# Side-chain recognition between a helical minibinder and a Listeria NUDIX protein

The surface this minibinder covers, on a NUDIX domain-containing protein from Listeria, is built mostly of strands and loops. It mixes aromatic and aliphatic side chains with glutamines and charged residues.

Target sequence: MGNWHRSFGVYGVAEDNGKLLMIQRETEPYQQKWDLPGGKLLDDETLMDCLKRNVAEIGGKPDITANLGVYDFLVGYPFLDKRILQHITALFYMHVDFAAEKAVPLIFQTEPDTKRNFQWVPMHLLTEKNATPAALKAIEILAKEKR

Starting binder, 94 residues: SGLTPEEREIRLEELLRELMRLQRKINRRESRIEILKFYRAETRAKLAKAGGKDPKLKARDKQLKAQIKYGYKLKKKYEKQVAEVKAEYKRVAQ

The two are predicted to dock like this:
Amino acid sequence: MGNWHRSFGVYGVAEDNGKLLMIQRETEPYQQKWDLPGGKLLDDETLMDCLKRNVAEIGGKPDITANLGVYDFLVGYPFLDKRILQHITALFYMHVDFAAEKAVPLIFQTEPDTKRNFQWVPMHLLTEKNATPAALKAIEILAKEKR
Amino acid sequence: SGLTPEEREIRLEELLRELMRLQRKINRRESRIEILKFYRAETRAKLAKAGGKDPKLKARDKQLKAQIKYGYKLKKKYEKQVAEVKAEYKRVAQ
């Protein structure tokens, strides 16, 4: 167990008609995976500030309405690093207001990929192969809340 | 050929990193293609309701079709590269 560390992050769960609001990660351990909007908590901000900051990066303003809990995941870095991340995630339910023309969904961007942006992804297309554990946990939570 | 055991291990590690990187690119393209297909099906349903005559929906359908085709082209390119790296891995591992 000698090679591991912890990271704490705040993530938003926005659902609309069977779709989740998603971003794609660009660095390990989640490179190229769909993830919830959010990120690592900085020293000088509250949990709400962290989530607001990360949603602003994709052009949105969140309305945070529920605490969905705190979940952790043990994630190996690929290959030779052998480092293990304990990724601690605080999940919040939110609605997101996107100001006008500032936010361009990823699938309408040209090749090559431009700035990091967002995509509404049908939940049934998210899998262990293409999504982060936090995103899959959010799907599990939302499924349990359907009556 | 001509590699020390230590040099061989380093080269094999490089090849495994390349395989992971390529597989991640393939997975990204697969998920993007499926999302594009979902939105294309949605667009085509709306176009049918409009009697096939909405110019904006026609243009969007054409754009989505082109993006799907390009996605498959890239996926095939990366799959070929995976096969090449796997073959090289086999040669070095002997």
């Amino acid at each position: 167990m000698g090679n591991w560390h912890r990271s704490f992050g705040v993530y938003g769960v926005a659902e609309d008609n069977g779709k989740l609001l998603m971003i794609q990660r660009e660095t390990e351990p989640y490179q190229q995976k769909w993830d919830l909007p959010g990120g690592k908590l900085l020293d000088d901000e509250t949990l709400m500030d962290c989530l607001k900051r990360n949603v602003a990066e994709i052009g949105g303003k969140p309305d945070i309405t529920a605490n969905l809990g705190v979940y952790d995941f043990l994630v190996g870095y690929p290959f030779l690093d052998k480092r293990i991340l304990q990724h601690i995630t605080a999940l919040f339910y939110m609605h997101v207001d996107f100001a006008a023309e500032k936010a361009v969904p990823l699938i309408f961007q040209t090749e090559p990929d431009t700035k990091r942006n967002f995509q509404w992804v049908p939940m049934h297309l998210l899998t262990e192969k293409n999504a982060t554990p936090a995103a899959l946990k959010a799907i599990e939570i939302l499924a349990k809340e359907k009556r | 050929s001509g590699l020390t055991p230590e040099e061989r291990e380093i080269r094999l590690e490089e090849l495994l990193r390349e395989l992971m990187r390529l597989q991640r690119k393939i997975n990204r393209r697969e998920s993007r293609i499926e999302i594009l297909k979902f939105y294309r099906a949605e667009t085509r349903a709306k176009l049918a309701k409009a009697g096939g005559k909405d110019p904006k929906l026609k243009a969007r359908d054409k754009q989505l079709k082109a993006q799907i085709k390009y996605g498959y082209k890239l996926k095939k390119k990366y799959e070929k590269q995976v096969a090449e790296v796997k073959a090289e891995y086999k040669r070095v591992a002997q």

The binder's first helix runs from the target's P78–L80 loop, across strand residues Q24, Q32 and W34, to K19 and P122. Its second helix meets the target loop carrying I107 and F108. All structures and binding changes described here are computed, not measured in a laboratory.

## 1. R28->M

Binder R28, on the first helix, hydrogen-bonds to and lies against the target's Q24 and Q32, and forms a salt bridge with D113. R28->M is predicted to be strongly favorable for binding, and it is carried forward.

Methionine gives up the polar bonds but keeps touching both glutamines and adds the target's K33 and W34, while binder K25 gains contact with Q32. The site probably rewards nonpolar packing over a charge that must shed water to enter.

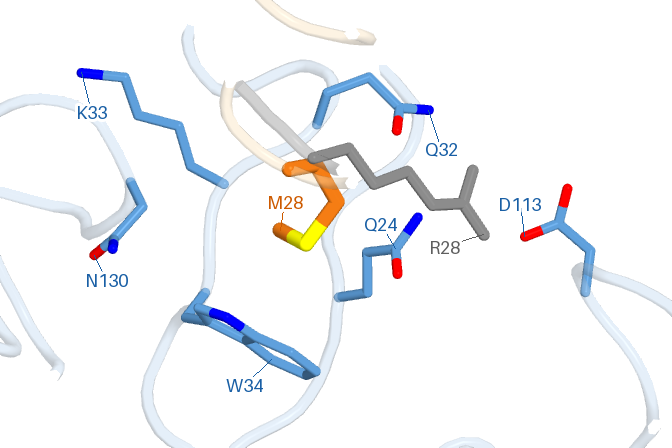
R28->M, with the old side chain in gray, the new one in orange, and target residues including Q24, Q32, K33 and W34 in blue. These views use one predicted model apiece and draw its polar contacts as dashes; the description keeps to bonds found in a majority of the models.

## 2. Y39->Q

Binder Y39 rests on the target's K19 and I107 and hydrogen-bonds to the W120 backbone. After Y39->Q, predicted binding is reduced, so tyrosine stays.

Glutamine only grazes the target's Q119, and binder L16 and R32 also lose packing contacts. An amide can form hydrogen bonds, but apparently lacks the reach and flat surface that the phenol supplies here.

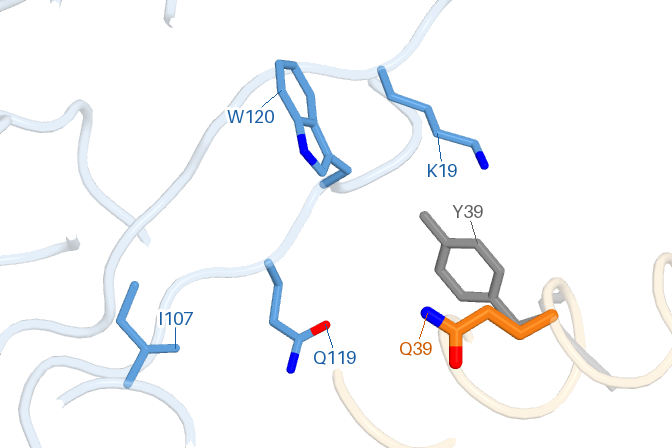
Y39->Q beside target K19, I107, Q119 and W120.

## 3. L36->A

Binder L36 lies against the target's I107. For this binder, L36->A is predicted to help binding, and it joins M28 in the best design so far.

Alanine still touches I107. Elsewhere, binder R21 meets the target's F79 as L16 leaves it, and binder R24 trades a salt bridge with the target's E28 for contact with the like-charged K33. A smaller side chain may let the helix settle differently, but these mixed changes do not clearly explain the gain.

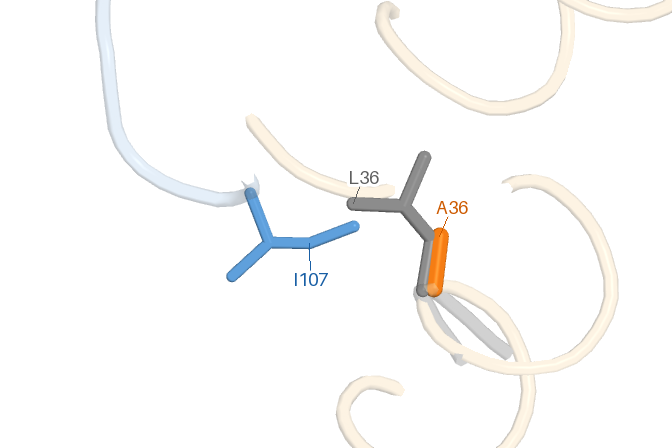
L36->A beside target I107.

## 4. R60->H

Binder R60, on the second helix, leans on the target's F108. R60->H appears inconsequential for predicted binding and is not kept.

Histidine also meets F108, and binder E42 gains a salt bridge with the target's K19. Either flat group seems adequate beside the phenyl ring.

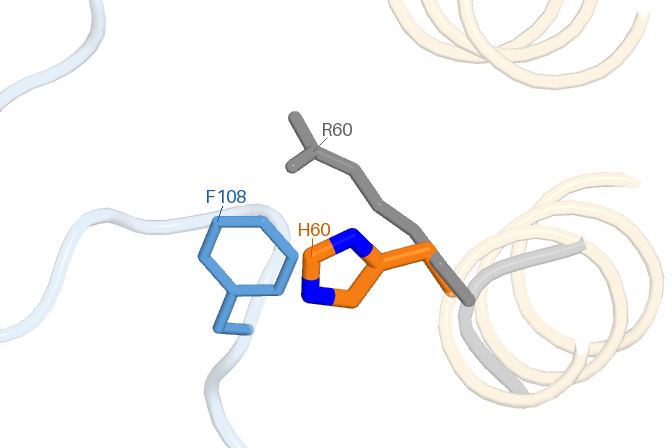
R60->H beside target F108.

## 5. R32->W

Binder R32 hydrogen-bonds to the target's Q24, touches W34 and pairs with D113. With R32->W, predicted affinity stays near that of the best design so far, which keeps arginine.

Tryptophan preserves the Q24 bond and exchanges the other contacts for the target's F108, which loses binder R60 and gains Q67. The gains and losses plausibly cancel.

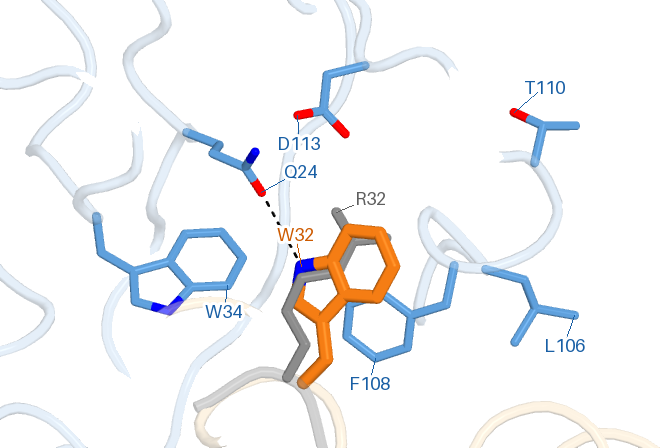
R32->W among target Q24, W34, F108 and D113.

## 6. I35->F and L64->G

Binder I35 nestles among the target's W34, I107, Q119 and V121, while binder L64 covers I107 and F108 from the second helix. Together, I35->F and L64->G are predicted to be strongly unfavorable for binding, and both are dropped.

No reliable bound arrangement emerges, so new contacts cannot be described. Phenylalanine may crowd its site, and glycine may remove packing and loosen the helix, but their effects cannot be separated.

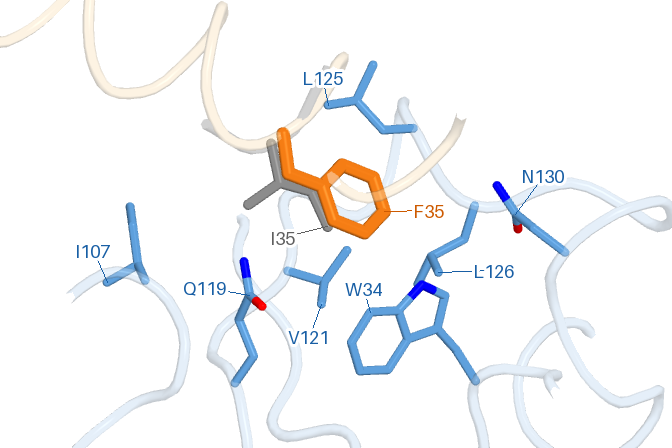
I35->F among target W34, I107, Q119 and V121.

## 7. R32->K

R32->K keeps a positive charge where the binder's arginine contacts the target's Q24, W34 and D113. Predicted binding after this replacement is about unchanged, and arginine remains.

Lysine holds the Q24 hydrogen bond and W34 contact and adds the target's L106. It forms no D113 salt bridge, which suggests that this ion pair is dispensable.

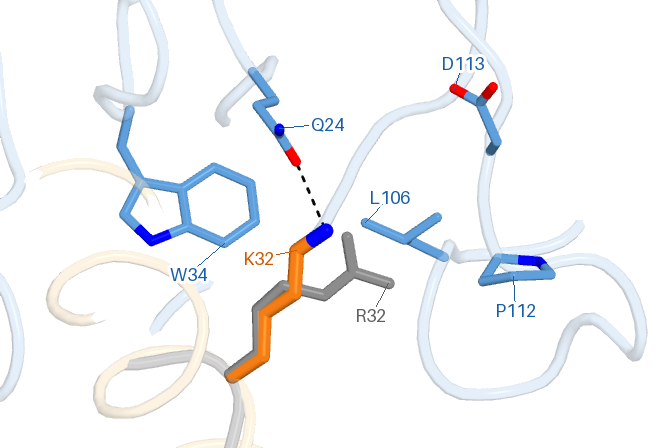
R32->K among target Q24, W34, L106 and D113.

## 8. R17->H and R32->K

Binder R17 lies on the target's F79, and binder R32 engages Q24, W34 and D113. For this binder, R17->H with R32->K is computed to be binding-neutral, and neither is adopted.

Histidine touches the target's P78 instead, and binder R21 also leaves F79. Lysine again keeps Q24 and W34. Both positions seem to accept a shorter side chain.

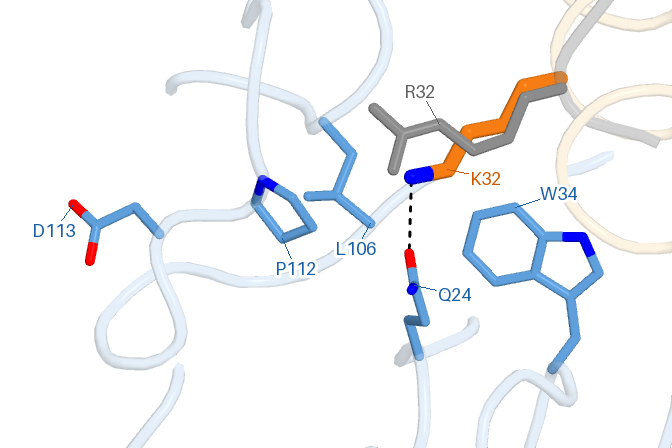
R32->K, one of the paired replacements, near target Q24, W34 and D113.

## 9. R17->Q and R21->M

Binder R17 and R21, a helical turn apart, both touch the target's F79. R17->Q with R21->M appears inconsequential for modelled binding, so the arginines stay.

Both new residues still meet F79, and methionine adds the target's Q31. Contact with this ring probably does not depend on positive charge.

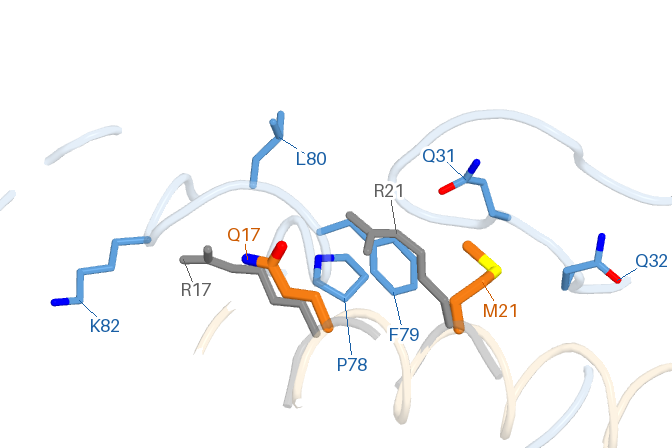
R17->Q and R21->M near target Q31, P78, F79 and L80.

## 10. M28->R and R29->Y

Binder M28 sits against the target's Q24, Q32, K33 and W34, and binder R29 forms a salt bridge with D113. With M28->R and R29->Y, predicted affinity falls far below that of the best design so far, and the pair is discarded.

Arginine hydrogen-bonds to both glutamines and pairs with the target's E26, but loses K33 and W34. Tyrosine exchanges D113 for the target's F108. In light of variant 1, losing methionine probably accounts for much of the decline, though tyrosine may contribute.

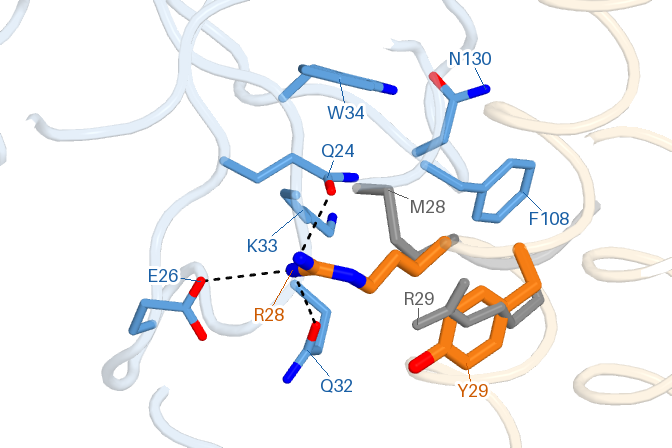
M28->R and R29->Y among target Q24, E26, Q32, W34 and F108.

## 11. R24->I and R29->M

Binder R24 hydrogen-bonds to the target backbone at P29 and Q31 and touches Q32, K33 and F79. Binder R29 pairs with D113. R24->I with R29->M is predicted to be neutral for binding and is not retained.

Isoleucine lies on the target's Q31, Q32 and F79, while methionine only brushes F108. Nonpolar contact and relief of repulsion near K33 may offset the lost polar bonds.

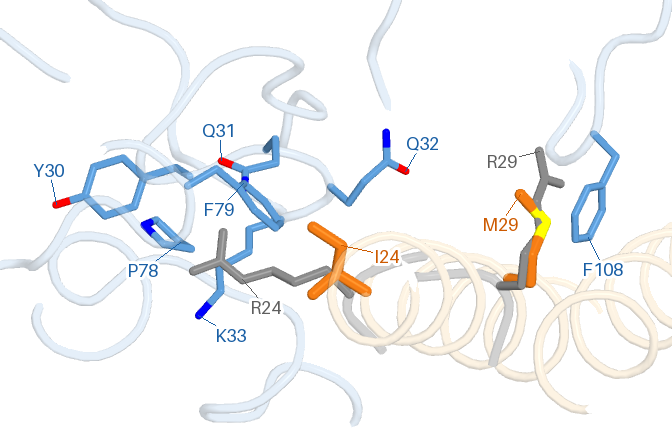
R24->I and R29->M near target Q31, Q32, K33, F79 and F108.

## 12. R17->H and M20->W

Binder R17 touches the target's F79, and binder M20 touches both P78 and F79. After R17->H and M20->W, predicted binding is improved, and both are carried forward alongside M28 and A36.

Histidine hydrogen-bonds to the target's E28 and contacts F79 and L80. Tryptophan spans the target's E28, Q31, P78 and F79, and binder R21 gains a salt bridge with E28. The broad indole may link the two target segments, but it is never tried alone, so the credit belongs to the pair.

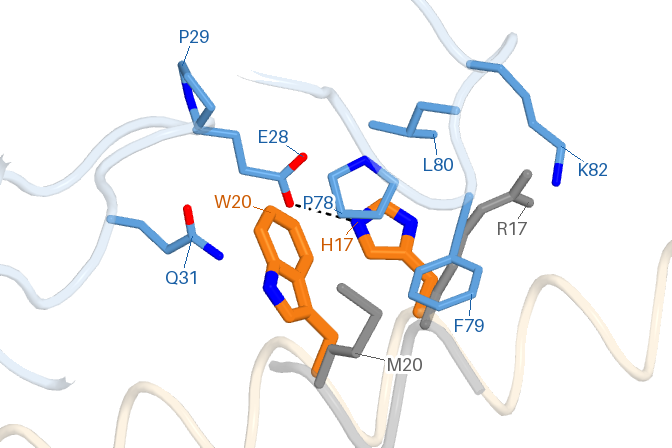
R17->H and M20->W among target E28, Q31, P78, F79 and L80.

## 13. Q63->E

Binder Q63, on the second helix, makes only glancing contact with the target's F108. For this binder, Q63->E is expected to be binding-neutral, and it is set aside.

Glutamate rests more fully on F108, while binder E42 gains a salt bridge and binder E13 and Q67 each lose a polar bond. These exchanges seem to bring no net benefit.

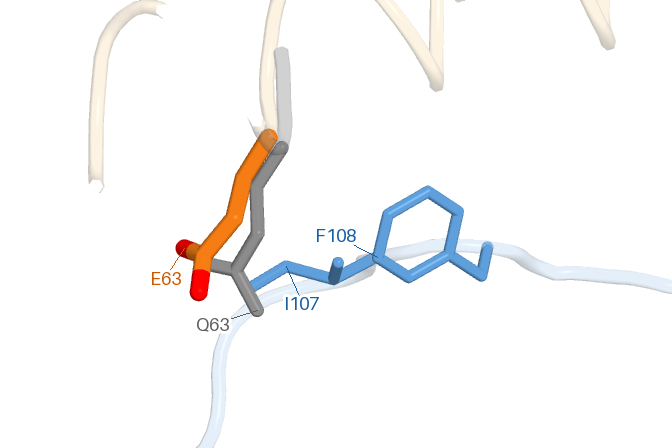
Q63->E beside target I107 and F108.

## 14. R60->P

R60->P puts proline where the binder's arginine meets the target's F108. The replacement appears inconsequential for predicted binding and is not kept.

Proline scarcely reaches F108, suggesting that this contact contributes little. Proline usually strains a helix, however, and the result does not establish that folding is unharmed.

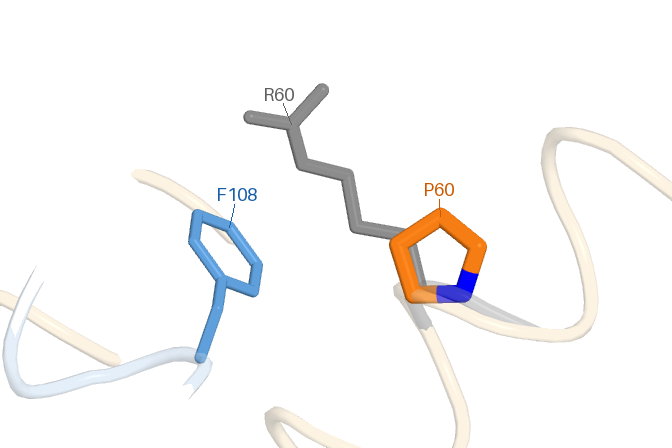
R60->P beside target F108.

## 15. L16->K

In the best design so far, binder L16 again touches the target's F79. With L16->K, predicted affinity is retained, and leucine stays.

Lysine finds no lasting partner, and binder E13 loses its salt bridge with the target's K82. Both contacts are probably peripheral.

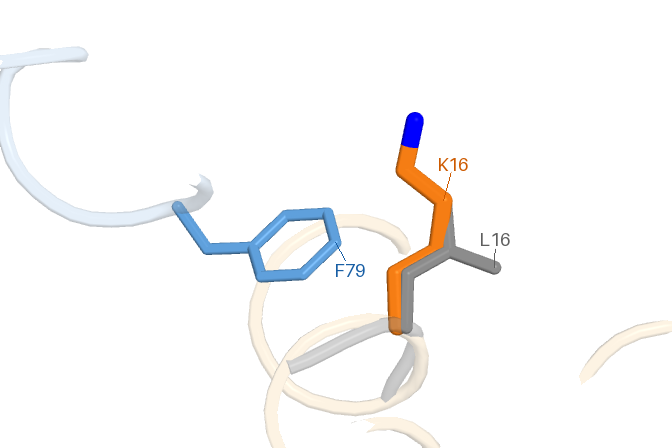
L16->K beside target F79.

## 16. F38->Y

Binder F38 lies against the target's K19, P122 and H124. F38->Y is predicted to be neutral for binding and is not adopted.

Tyrosine touches the same residues. The ring presumably does the work, with no evident role for the hydroxyl.

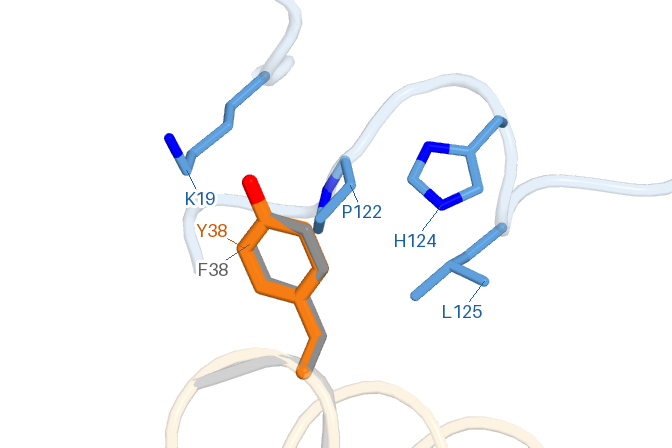
F38->Y among target K19, P122, H124 and L125.

## 17. E13->V and Y70->H

Binder E13 touches the target's F79 and pairs with K82, while binder Y70 just skims P112. After E13->V and Y70->H, predicted binding is essentially unchanged, and neither is kept.

Valine maintains the F79 contact without the salt bridge, and histidine has no persistent target partner. Both positions seem to lie on a tolerant rim.

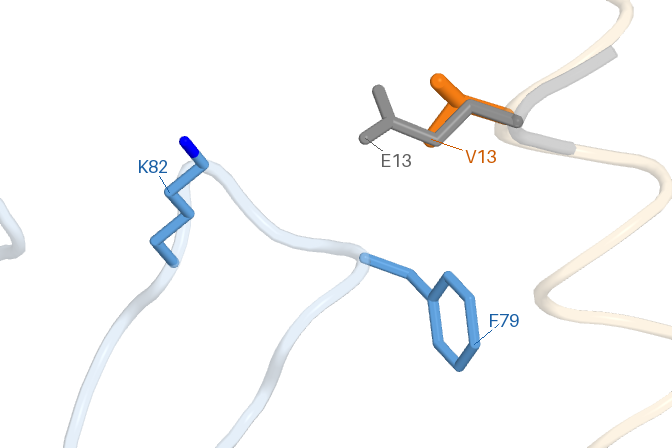
E13->V beside target F79 and K82.

## 18. Q67->L

Binder Q67 touches the target's I107 and hydrogen-bonds to the Q109 backbone. For this binder, Q67->L is modelled as binding-neutral, so glutamine remains.

Leucine rests on the target's F108 instead, and this nonpolar contact may compensate for the lost bond.

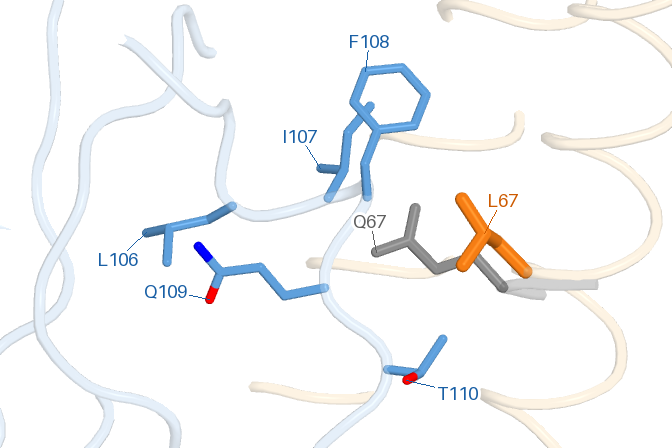
Q67->L beside target I107, F108 and Q109.

## What the target asks of a binder

The best design overall is variant 12, which carries R17->H, M20->W, R28->M and L36->A. It is predicted to bind far better than the starting design, and its interface is modelled with confidence.

Final sequence: SGLTPEEREIRLEELLHELWRLQRKINMRESRIEIAKFYRAETRAKLAKAGGKDPKLKARDKQLKAQIKYGYKLKKKYEKQVAEVKAEYKRVAQ

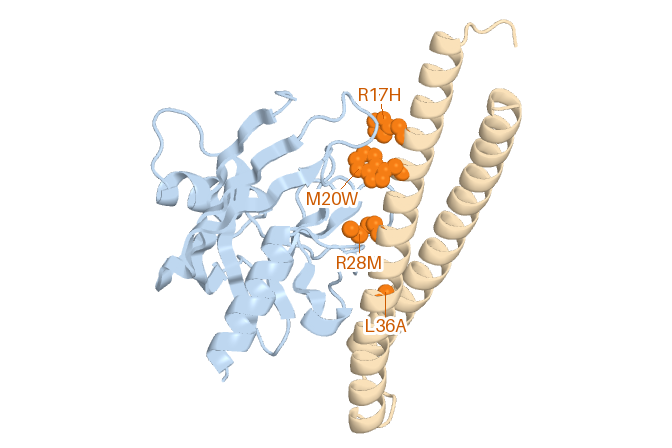
The final complex, with the target in pale blue, the binder in pale orange, and side chains that differ from the start as orange spheres.

The predictions favor a first helix with a well-fitted, largely nonpolar face. The clearest preference is for methionine at binder position 28, against the target's Q24, Q32, K33 and W34. Position 36 does better with alanine than leucine beside the target's I107, and position 39 favors a tyrosine that both packs and reaches the target's W120 backbone. Binder H17 and W20 together suit the surface between the target's E28 and F79.

Binder position 32 accepts arginine, lysine or tryptophan, each hydrogen-bonding to the target's Q24, and position 38 accepts phenylalanine or tyrosine. The replacements tried at binder positions 13, 16, 60, 63, 67 and 70 matter little, and several salt bridges seem expendable. The predictions argue against arginine at 28, glutamine at 39, and the combination of phenylalanine at 35 with glycine at 64, where the binder's aliphatic I35 and L64 are the favored pair.